A binder for this site on a bacterial thioesterase had to cover greasy side chains while accommodating the arginines around them and the polar backbone of a strand. All binding outcomes below were predicted from modelled target–binder complexes, and neither they nor the structures were measured.

Target sequence: MEPYSRIIEVRWADVDANQHLRHSAYSDYATHVRLEWLNEQGFSARKMAELQVFPVIFSDGTEYIKEVRLSDRIRIELEMVGLSADASRYHFRQRFLRGETLCARYELRGAWLNVAERKLGAPPQGMVDAARLLKRADDFEEIPLLQKKDQAPPSDTSTSR

Starting 63-residue minibinder: DEEEELEEIAEAILRYLEENPDVDDGKLELVAIELVRDGDGRIRVIFTLQDADGKEVVVTLDF

Co-folded model of the target and the binder:
Amino acid sequence: MEPYSRIIEVRWADVDANQHLRHSAYSDYATHVRLEWLNEQGFSARKMAELQVFPVIFSDGTEYIKEVRLSDRIRIELEMVGLSADASRYHFRQRFLRGETLCARYELRGAWLNVAERKLGAPPQGMVDAARLLKRADDFEEIPLLQKKDQAPPSDTSTSR
Amino acid sequence: DEEEELEEIAEAILRYLEENPDVDDGKLELVAIELVRDGDGRIRVIFTLQDADGKEVVVTLDF
Repeated sequence: MEPYSRIIEVRWADVDANQHLRHSAYSDYATHVRLEWLNEQGFSARKMAELQVFPVIFSDGTEYIKEVRLSDRIRIELEMVGLSADASRYHFRQRFLRGETLCARYELRGAWLNVAERKLGAPPQGMVDAARLLKRADDFEEIPLLQKKDQAPPSDTSTSR
Repeated sequence: DEEEELEEIAEAILRYLEENPDVDDGKLELVAIELVRDGDGRIRVIFTLQDADGKEVVVTLDF
């Protein structure tokens, strides 16, 4: 199975004076690809706003490997690296490729916030299904979902985070 | 740790939305949330809100 991907041609507005893709543009491009994926699954930004279910990204990072330049055509992949059993927590990896050359690797970890239900939790079933259909990375691991351990612990404290 | 911090951030986001009169009144609709960590380790939450005409309003909260 091939990973979901989109091709973006690097625009003049997104490069620095040396015609290299700006570091901030990597996350913007990666986000565009994720939003296109969600849109194709029926979860446009408008639909998510109607449902009042939003991604909250609390960690991300980019590894820069080869420079990306004005007018390069970059294929940006999307793979699932981690997913909780209810899909409330997720870890995506997005490789930036010029042809077969790996130029960058973007990773993010996030959770779904349901505003109406006032909690982090499972997104609607259609979003759960969409997440489970993504190609999994070779190093995929289920994200453990600790039962209420991020609230008051039982009398024997441990762990959770 | 990371999960505890995430829960605290989520609670703060929800409290802000609940207490914002324009969101509560339906005048503004939440369309995006972004978390940004600055060099001091402070967390900034950026809300993108939208009015009925589609005009975006960006609100930033420091925590």

The binder initially met the target through its first helix and first strand. At each step, a script edited the reference, meaning the best binder so far, and edits carried forward only when the result became the new reference.

Step 1 made E4L, L6P and V31N. Binder L6 had rested against target F58, R89, A111 and L120, V31 had grazed the target, and E4 had no steady partner. The variant underperformed badly in silico and gave no reliable pose. Proline may have disrupted the first helix.

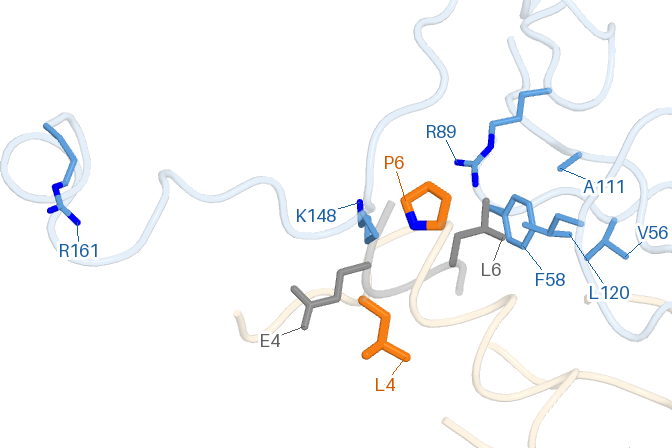
L6P and E4L near target F58, R89 and L120, with old side chains gray, new ones orange and target residues blue. Each close-up shows one of several predicted models, with close polar atoms joined by dashes; a bond that most other predictions lack is treated as absent in the text.

Step 2 combined D1S, L6E, E29L and V31L, replacing the free D1, the same helix leucine, and two strand residues that brushed target A49. Predicted binding was essentially unchanged. E6 still touched target F58 and formed a salt bridge with target R89, perhaps offsetting the one binder E3 lost.

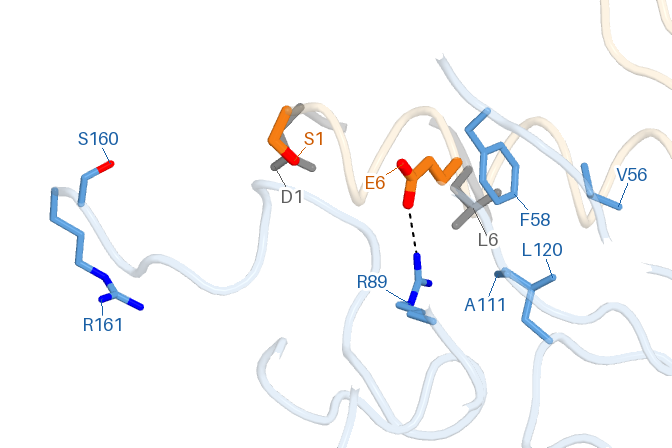
L6E and D1S with target F58, R89 and A111.

Step 3 put L30M, A32T and L35M into the first strand, where L30 had leaned on target F54, A32 had grazed it, and L35 had covered target V56 and F58. Affinity was expected to fall sharply. No dependable complex emerged to show which edit was responsible.

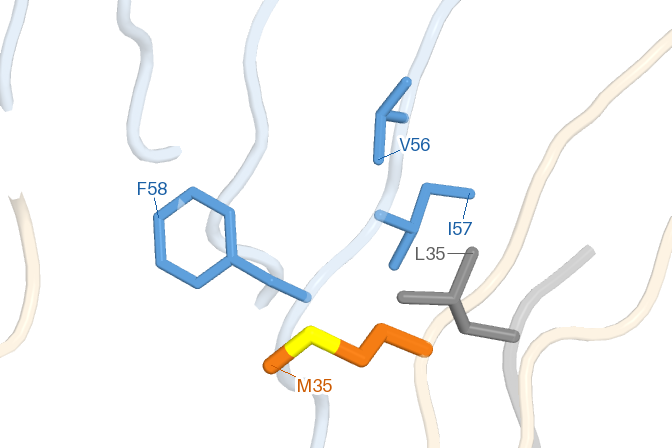
L35M beside target V56, I57 and F58.

Step 4 introduced D1S, L17F, L35V and I46T. Of the old residues, only L17, on target V115, and L35, on target V56 and F58, had steady contacts. The design was far inferior by the score, and its uncertain placement left the cause open.

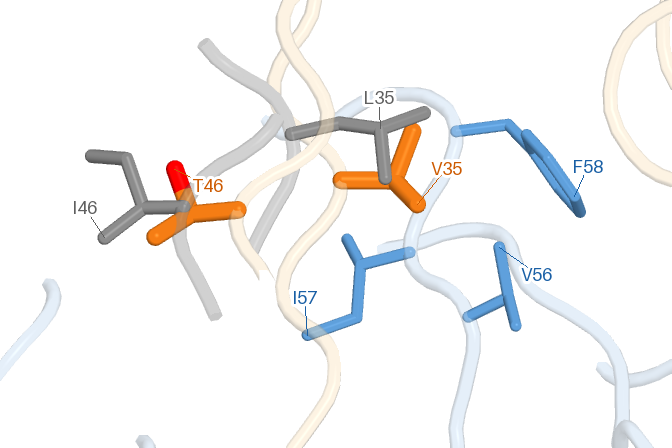
L35V and I46T with target V56, I57 and F58.

Step 5 tried D1W, E4Q, E29M and L35Y. D1 and E4 had been unengaged, E29 had skimmed target A49 and Q52, and L35 had met target V56 and F58. The set was predicted to diminish binding. W1 reached the area around target R89, and Y35 hydrogen-bonded to the target P55 backbone but left F58. That departure, or the loss of binder E7's bridge to target R89, may have outweighed the gains.

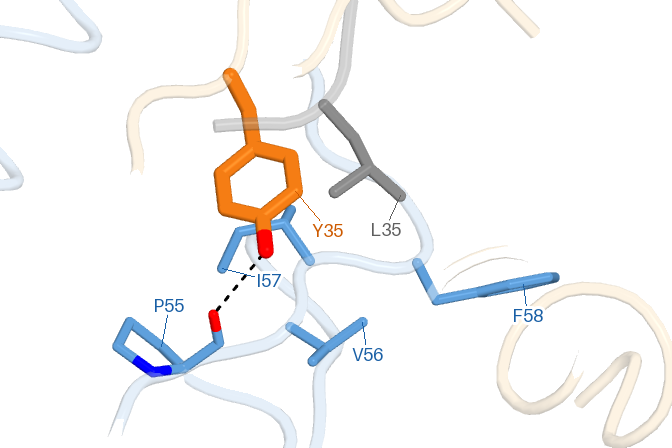
L35Y alongside target P55, V56, I57 and F58.

Step 6 applied E3F, L17F and E29H. E3 had paired with target R89, L17 had touched target V115, and E29 had been peripheral. A large reduction in affinity was predicted, with no trustworthy pose. L17F also featured in step 4, hinting at crowding, but was never tested alone.

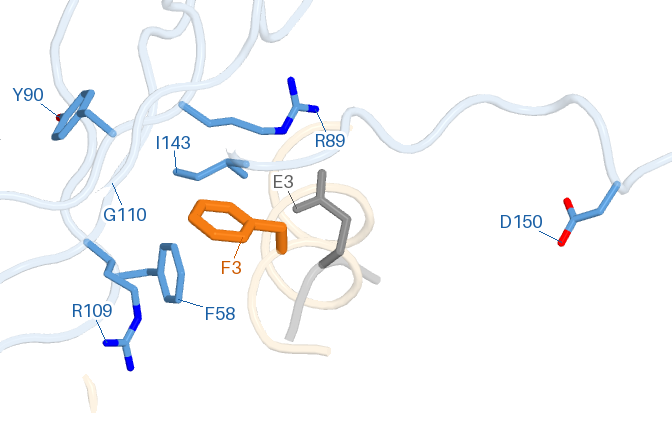
E3F among target R89, Y90, R109 and I143.

Step 7 brought A10L, L14D and Q50R. A10 had sat against target L120, L14 against target L113, V115 and R118, and Q50 had no lasting contact. The variant scored as greatly inferior and could not be placed reliably. Bulk at position 10 or charge on a greasy patch could have been responsible.

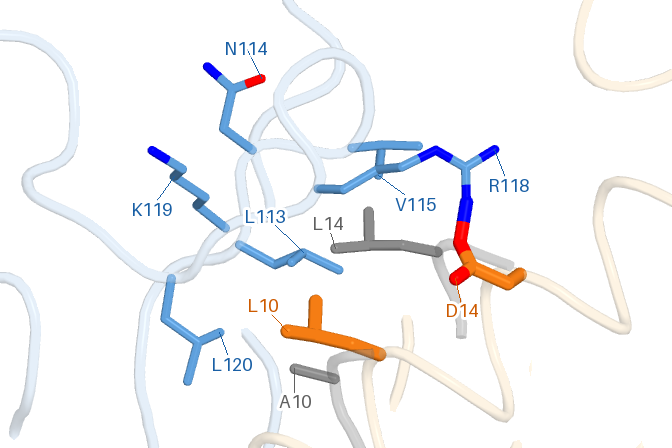
L14D and A10L facing target L113, V115, R118 and L120.

Step 8 paired E3Q with V31L, changing a salt-bridge partner of target R89 and a light contact with target A49 and F54. The pair was expected to reduce affinity severely. The pose was unresolved, though lost charge attraction may have mattered in this background.

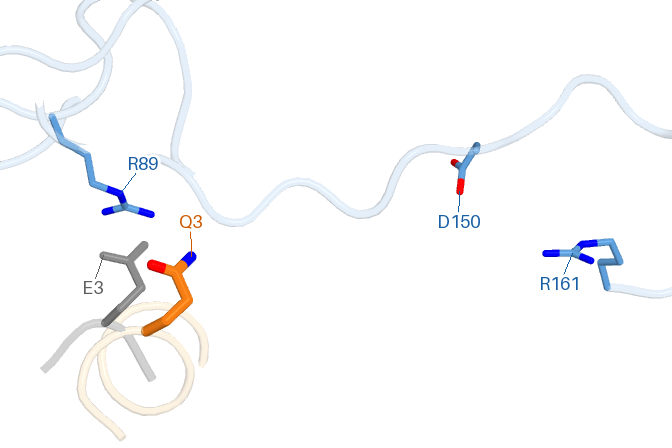
E3Q with target R89, D150 and R161.

Step 9 made L6E, E29L and L35V. Both leucines had pressed on target F58 and nearby residues, while E29 had brushed target A49 and Q52. The design outperformed the start in silico and became the reference. In a shifted pose, E6 bridged to target R89, L29 lay against target A45 and R46, and V35 formed a backbone hydrogen bond with target I57. Valine suits strands and may have encouraged this pairing, which step 2 did not gain, although its effect was not isolated.

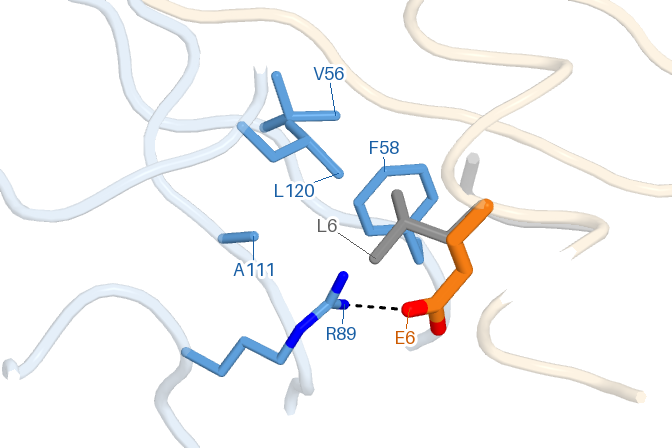
L6E amid target F58, R89, A111 and L120.

Step 10 tested L14Y, E18R and L29D. L14 had covered target L113, V115 and R118, E18 had paired with that arginine, and L29 had met target A45 and R46. Predicted binding diminished steeply. The pose moved, Y14 lost target L113, and R18 sat close to target R118, suggesting poorer packing and charge repulsion.

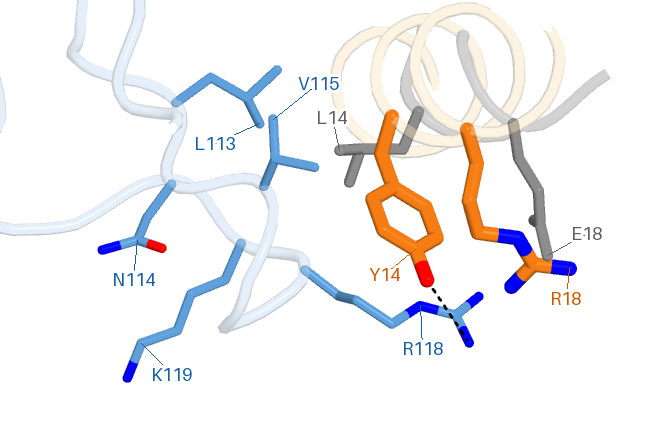
L14Y and E18R near target L113, V115 and R118.

Step 11 repeated E3Q and V31L. E3 had still bridged to target R89, but V31 had come to rest on target L35, A45 and M48. This time the pair was predicted to boost binding, and both edits were kept. Q3 hydrogen-bonded to the backbone of target P144 and L146, whereas L31 only grazed target A45. The pose adopted in step 9 probably brought that loop within reach of the glutamine amide.

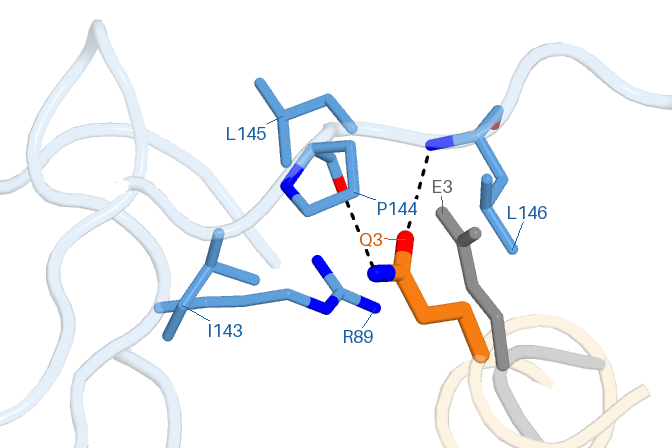
E3Q beside target R89, P144 and L146.

Step 12 introduced E6Y, E18Y and V35W. The glutamates had paired with target R89 and R118, respectively, and V35 had engaged target I57 and F58. The result underperformed heavily in silico, without a credible pose. The aromatics removed charges and may have crowded the paired strands.

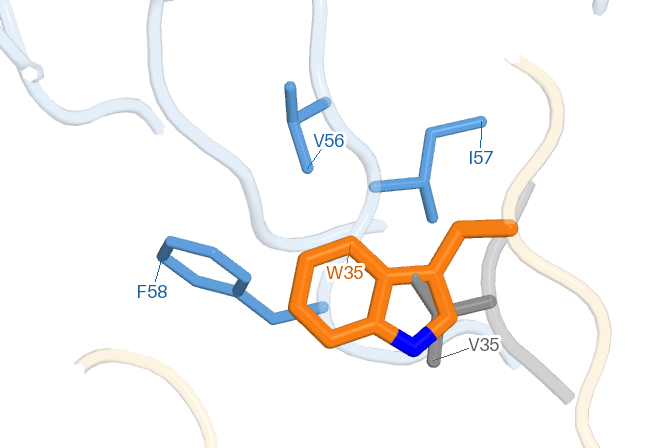
V35W next to target V56, I57 and F58.

Step 13 combined A10M, E18N, I33T and R37Q. A10 had touched target L120, E18 target R118, and I33 target F54, V56 and I57, while R37 had been free. Expected affinity was greatly reduced. No reliable placement explained this, though position 10 had again been enlarged.

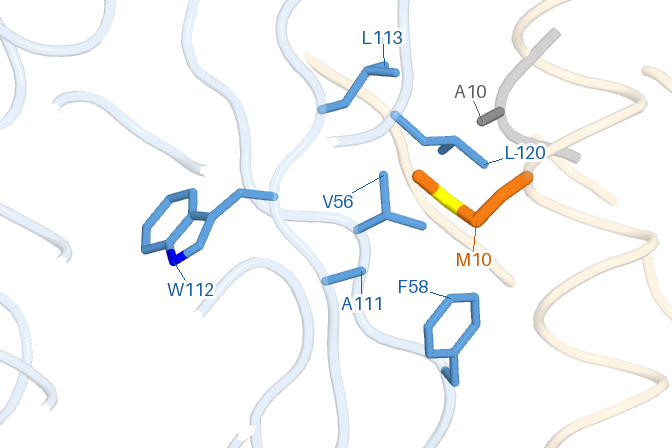
A10M among target V56, F58, L113 and L120.

Step 14 made R15E and L30R, where R15 had skimmed target R118 and L30 had leaned on target F54. By the score, the variant was far inferior. E15 found no steady partner, and R30 met target L35 instead of F54, so losing a hydrophobic contact was the likelier cause.

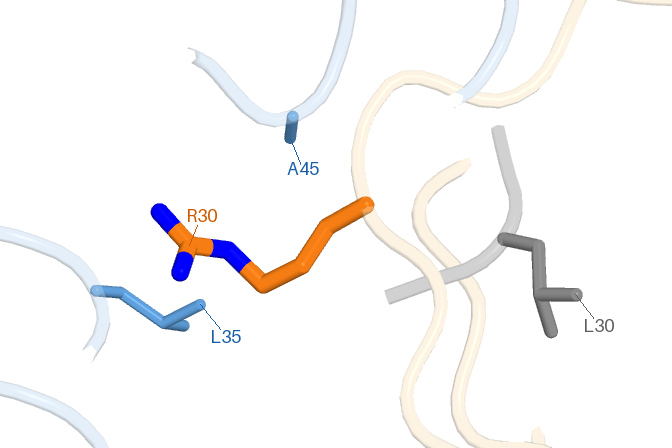
L30R near target L35 and A45, with the old binder laid onto the new pose.

Step 15 applied E6I, L14A, I33V and R37Q. E6 had bridged to target R89, L14 had covered the target L113 patch, I33 had touched target F54 and V56, and R37 had no partner. The edits were predicted to diminish binding. The pose shifted, I6 retained only target F58, V33 left target F54, and Q3 lost its loop hydrogen bonds. Any of these could have contributed.

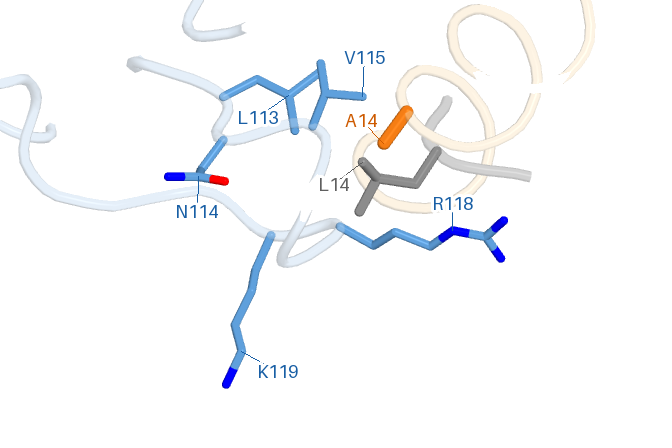
L14A opposite target L113, V115 and R118.

Step 16 tried E7D, R15D, D24V and K27P. E7 had rested on target L120, R15 and D24 had grazed target R118 and Q52, respectively, and K27 had been unengaged. Superior by the score, this design became the reference. D7 bridged to target R89 and D15 to target R118, while V24, in the second helix, touched target F54 and made a backbone hydrogen bond to target Q52. Better charge matching and added hydrophobic cover plausibly both helped.

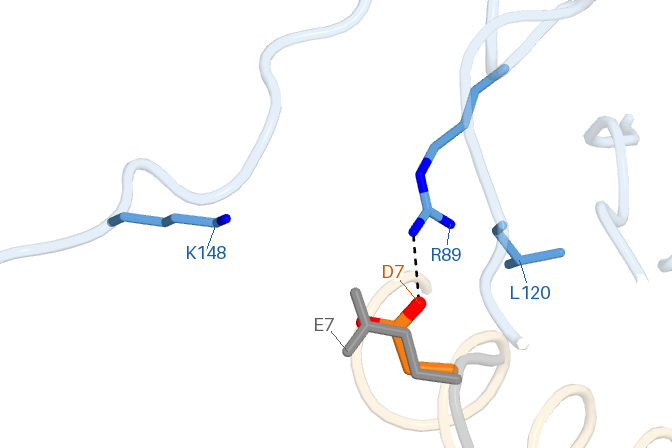
E7D with target R89, L120 and K148.

Step 17 brought D7E, D25F and T60V. D7 had paired with target R89, D25 had brushed target Q52, and T60 had no stable contact. The score was about level, so the reference stayed. E7 kept the bridge and F25 leaned on target Q52, suggesting that either acid served at position 7.

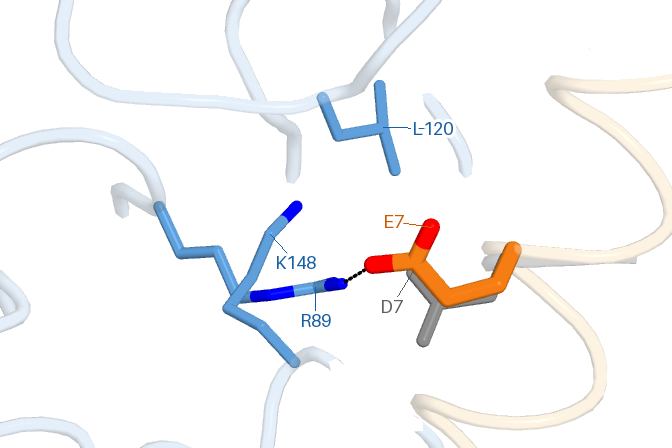
D7E near target R89, L120 and K148.

Step 18 tested Q3M, D25H and L30I. Q3 had engaged target R89 and P144, D25 had skimmed target Q52, and L30 had met target F54. Expected affinity hardly moved, and nothing was kept. M3 lay against target L145 and L146, H25 hydrogen-bonded to target Q52, and I30 retained target F54. These contacts apparently compensated for those of the glutamine.

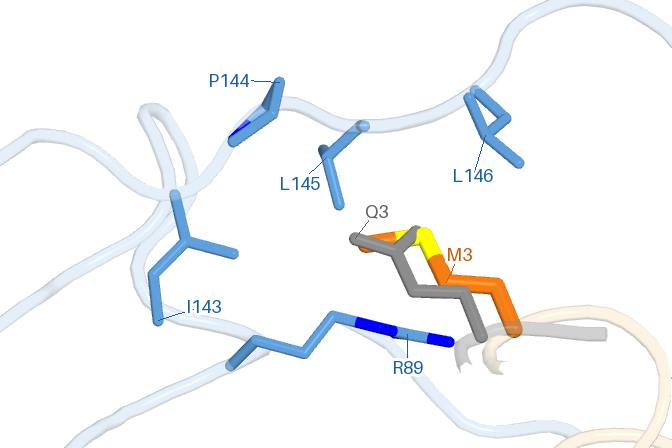
Q3M beside target P144, L145 and L146.

Step 19 made E19K, D25N and A32F. Neither E19 nor A32 had held a steady contact, and D25 had only grazed target Q52. The edits were expected to enhance affinity and were retained. F32 reached target T31 and L35, and binder I33 traded contact with target F54 for a backbone hydrogen bond to target P55. The ring seemed the likeliest contributor, since K19 and N25 added no contacts, but it was not tested alone.

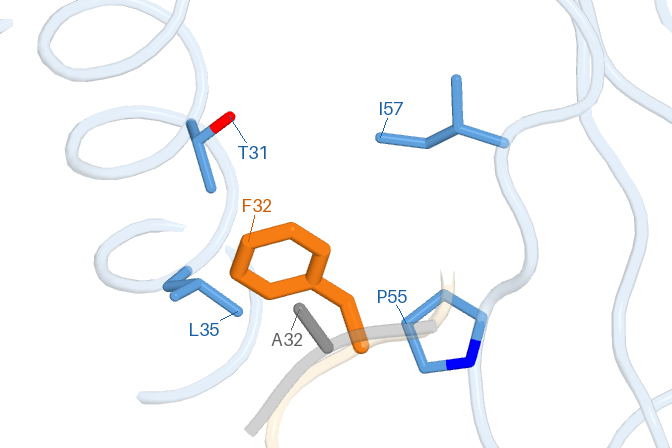
A32F with target T31, L35, P55 and I57.

The step 19 design was the best overall and far outperformed the start in silico, with a confidently modelled interface. It carried the edits of steps 9, 11, 16 and 19.

Final sequence: DEQEEEDEIAEAILDYLEKNPDVVNGPLLLLFIEVVRDGDGRIRVIFTLQDADGKEVVVTLDF

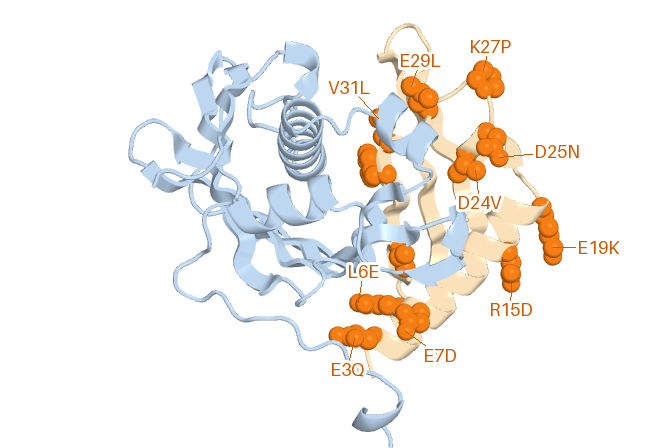
The whole final complex, with the target pale blue, the binder pale orange and side chains that differ from the start as orange spheres.

On the binder's first helix, the predictions favored acids at positions 6 and 7 for target R89 and at 15 and 18 for target R118. These flanked a nonpolar stripe of I9, a small A10 and L14, while glutamine or methionine at position 3 reached the target's loop. Elsewhere they favored hydrophobic side chains at 24 and 30 for target F54, leucine at 29 and phenylalanine at 32 against the target's helices, and I33 and V35 pairing with its strand. Disfavored designs, always bearing several edits, included those with proline at 6, larger residues at 10, phenylalanine at 17, aromatics at 35, charge at 14 or 30, or arginine at 18 facing target R118.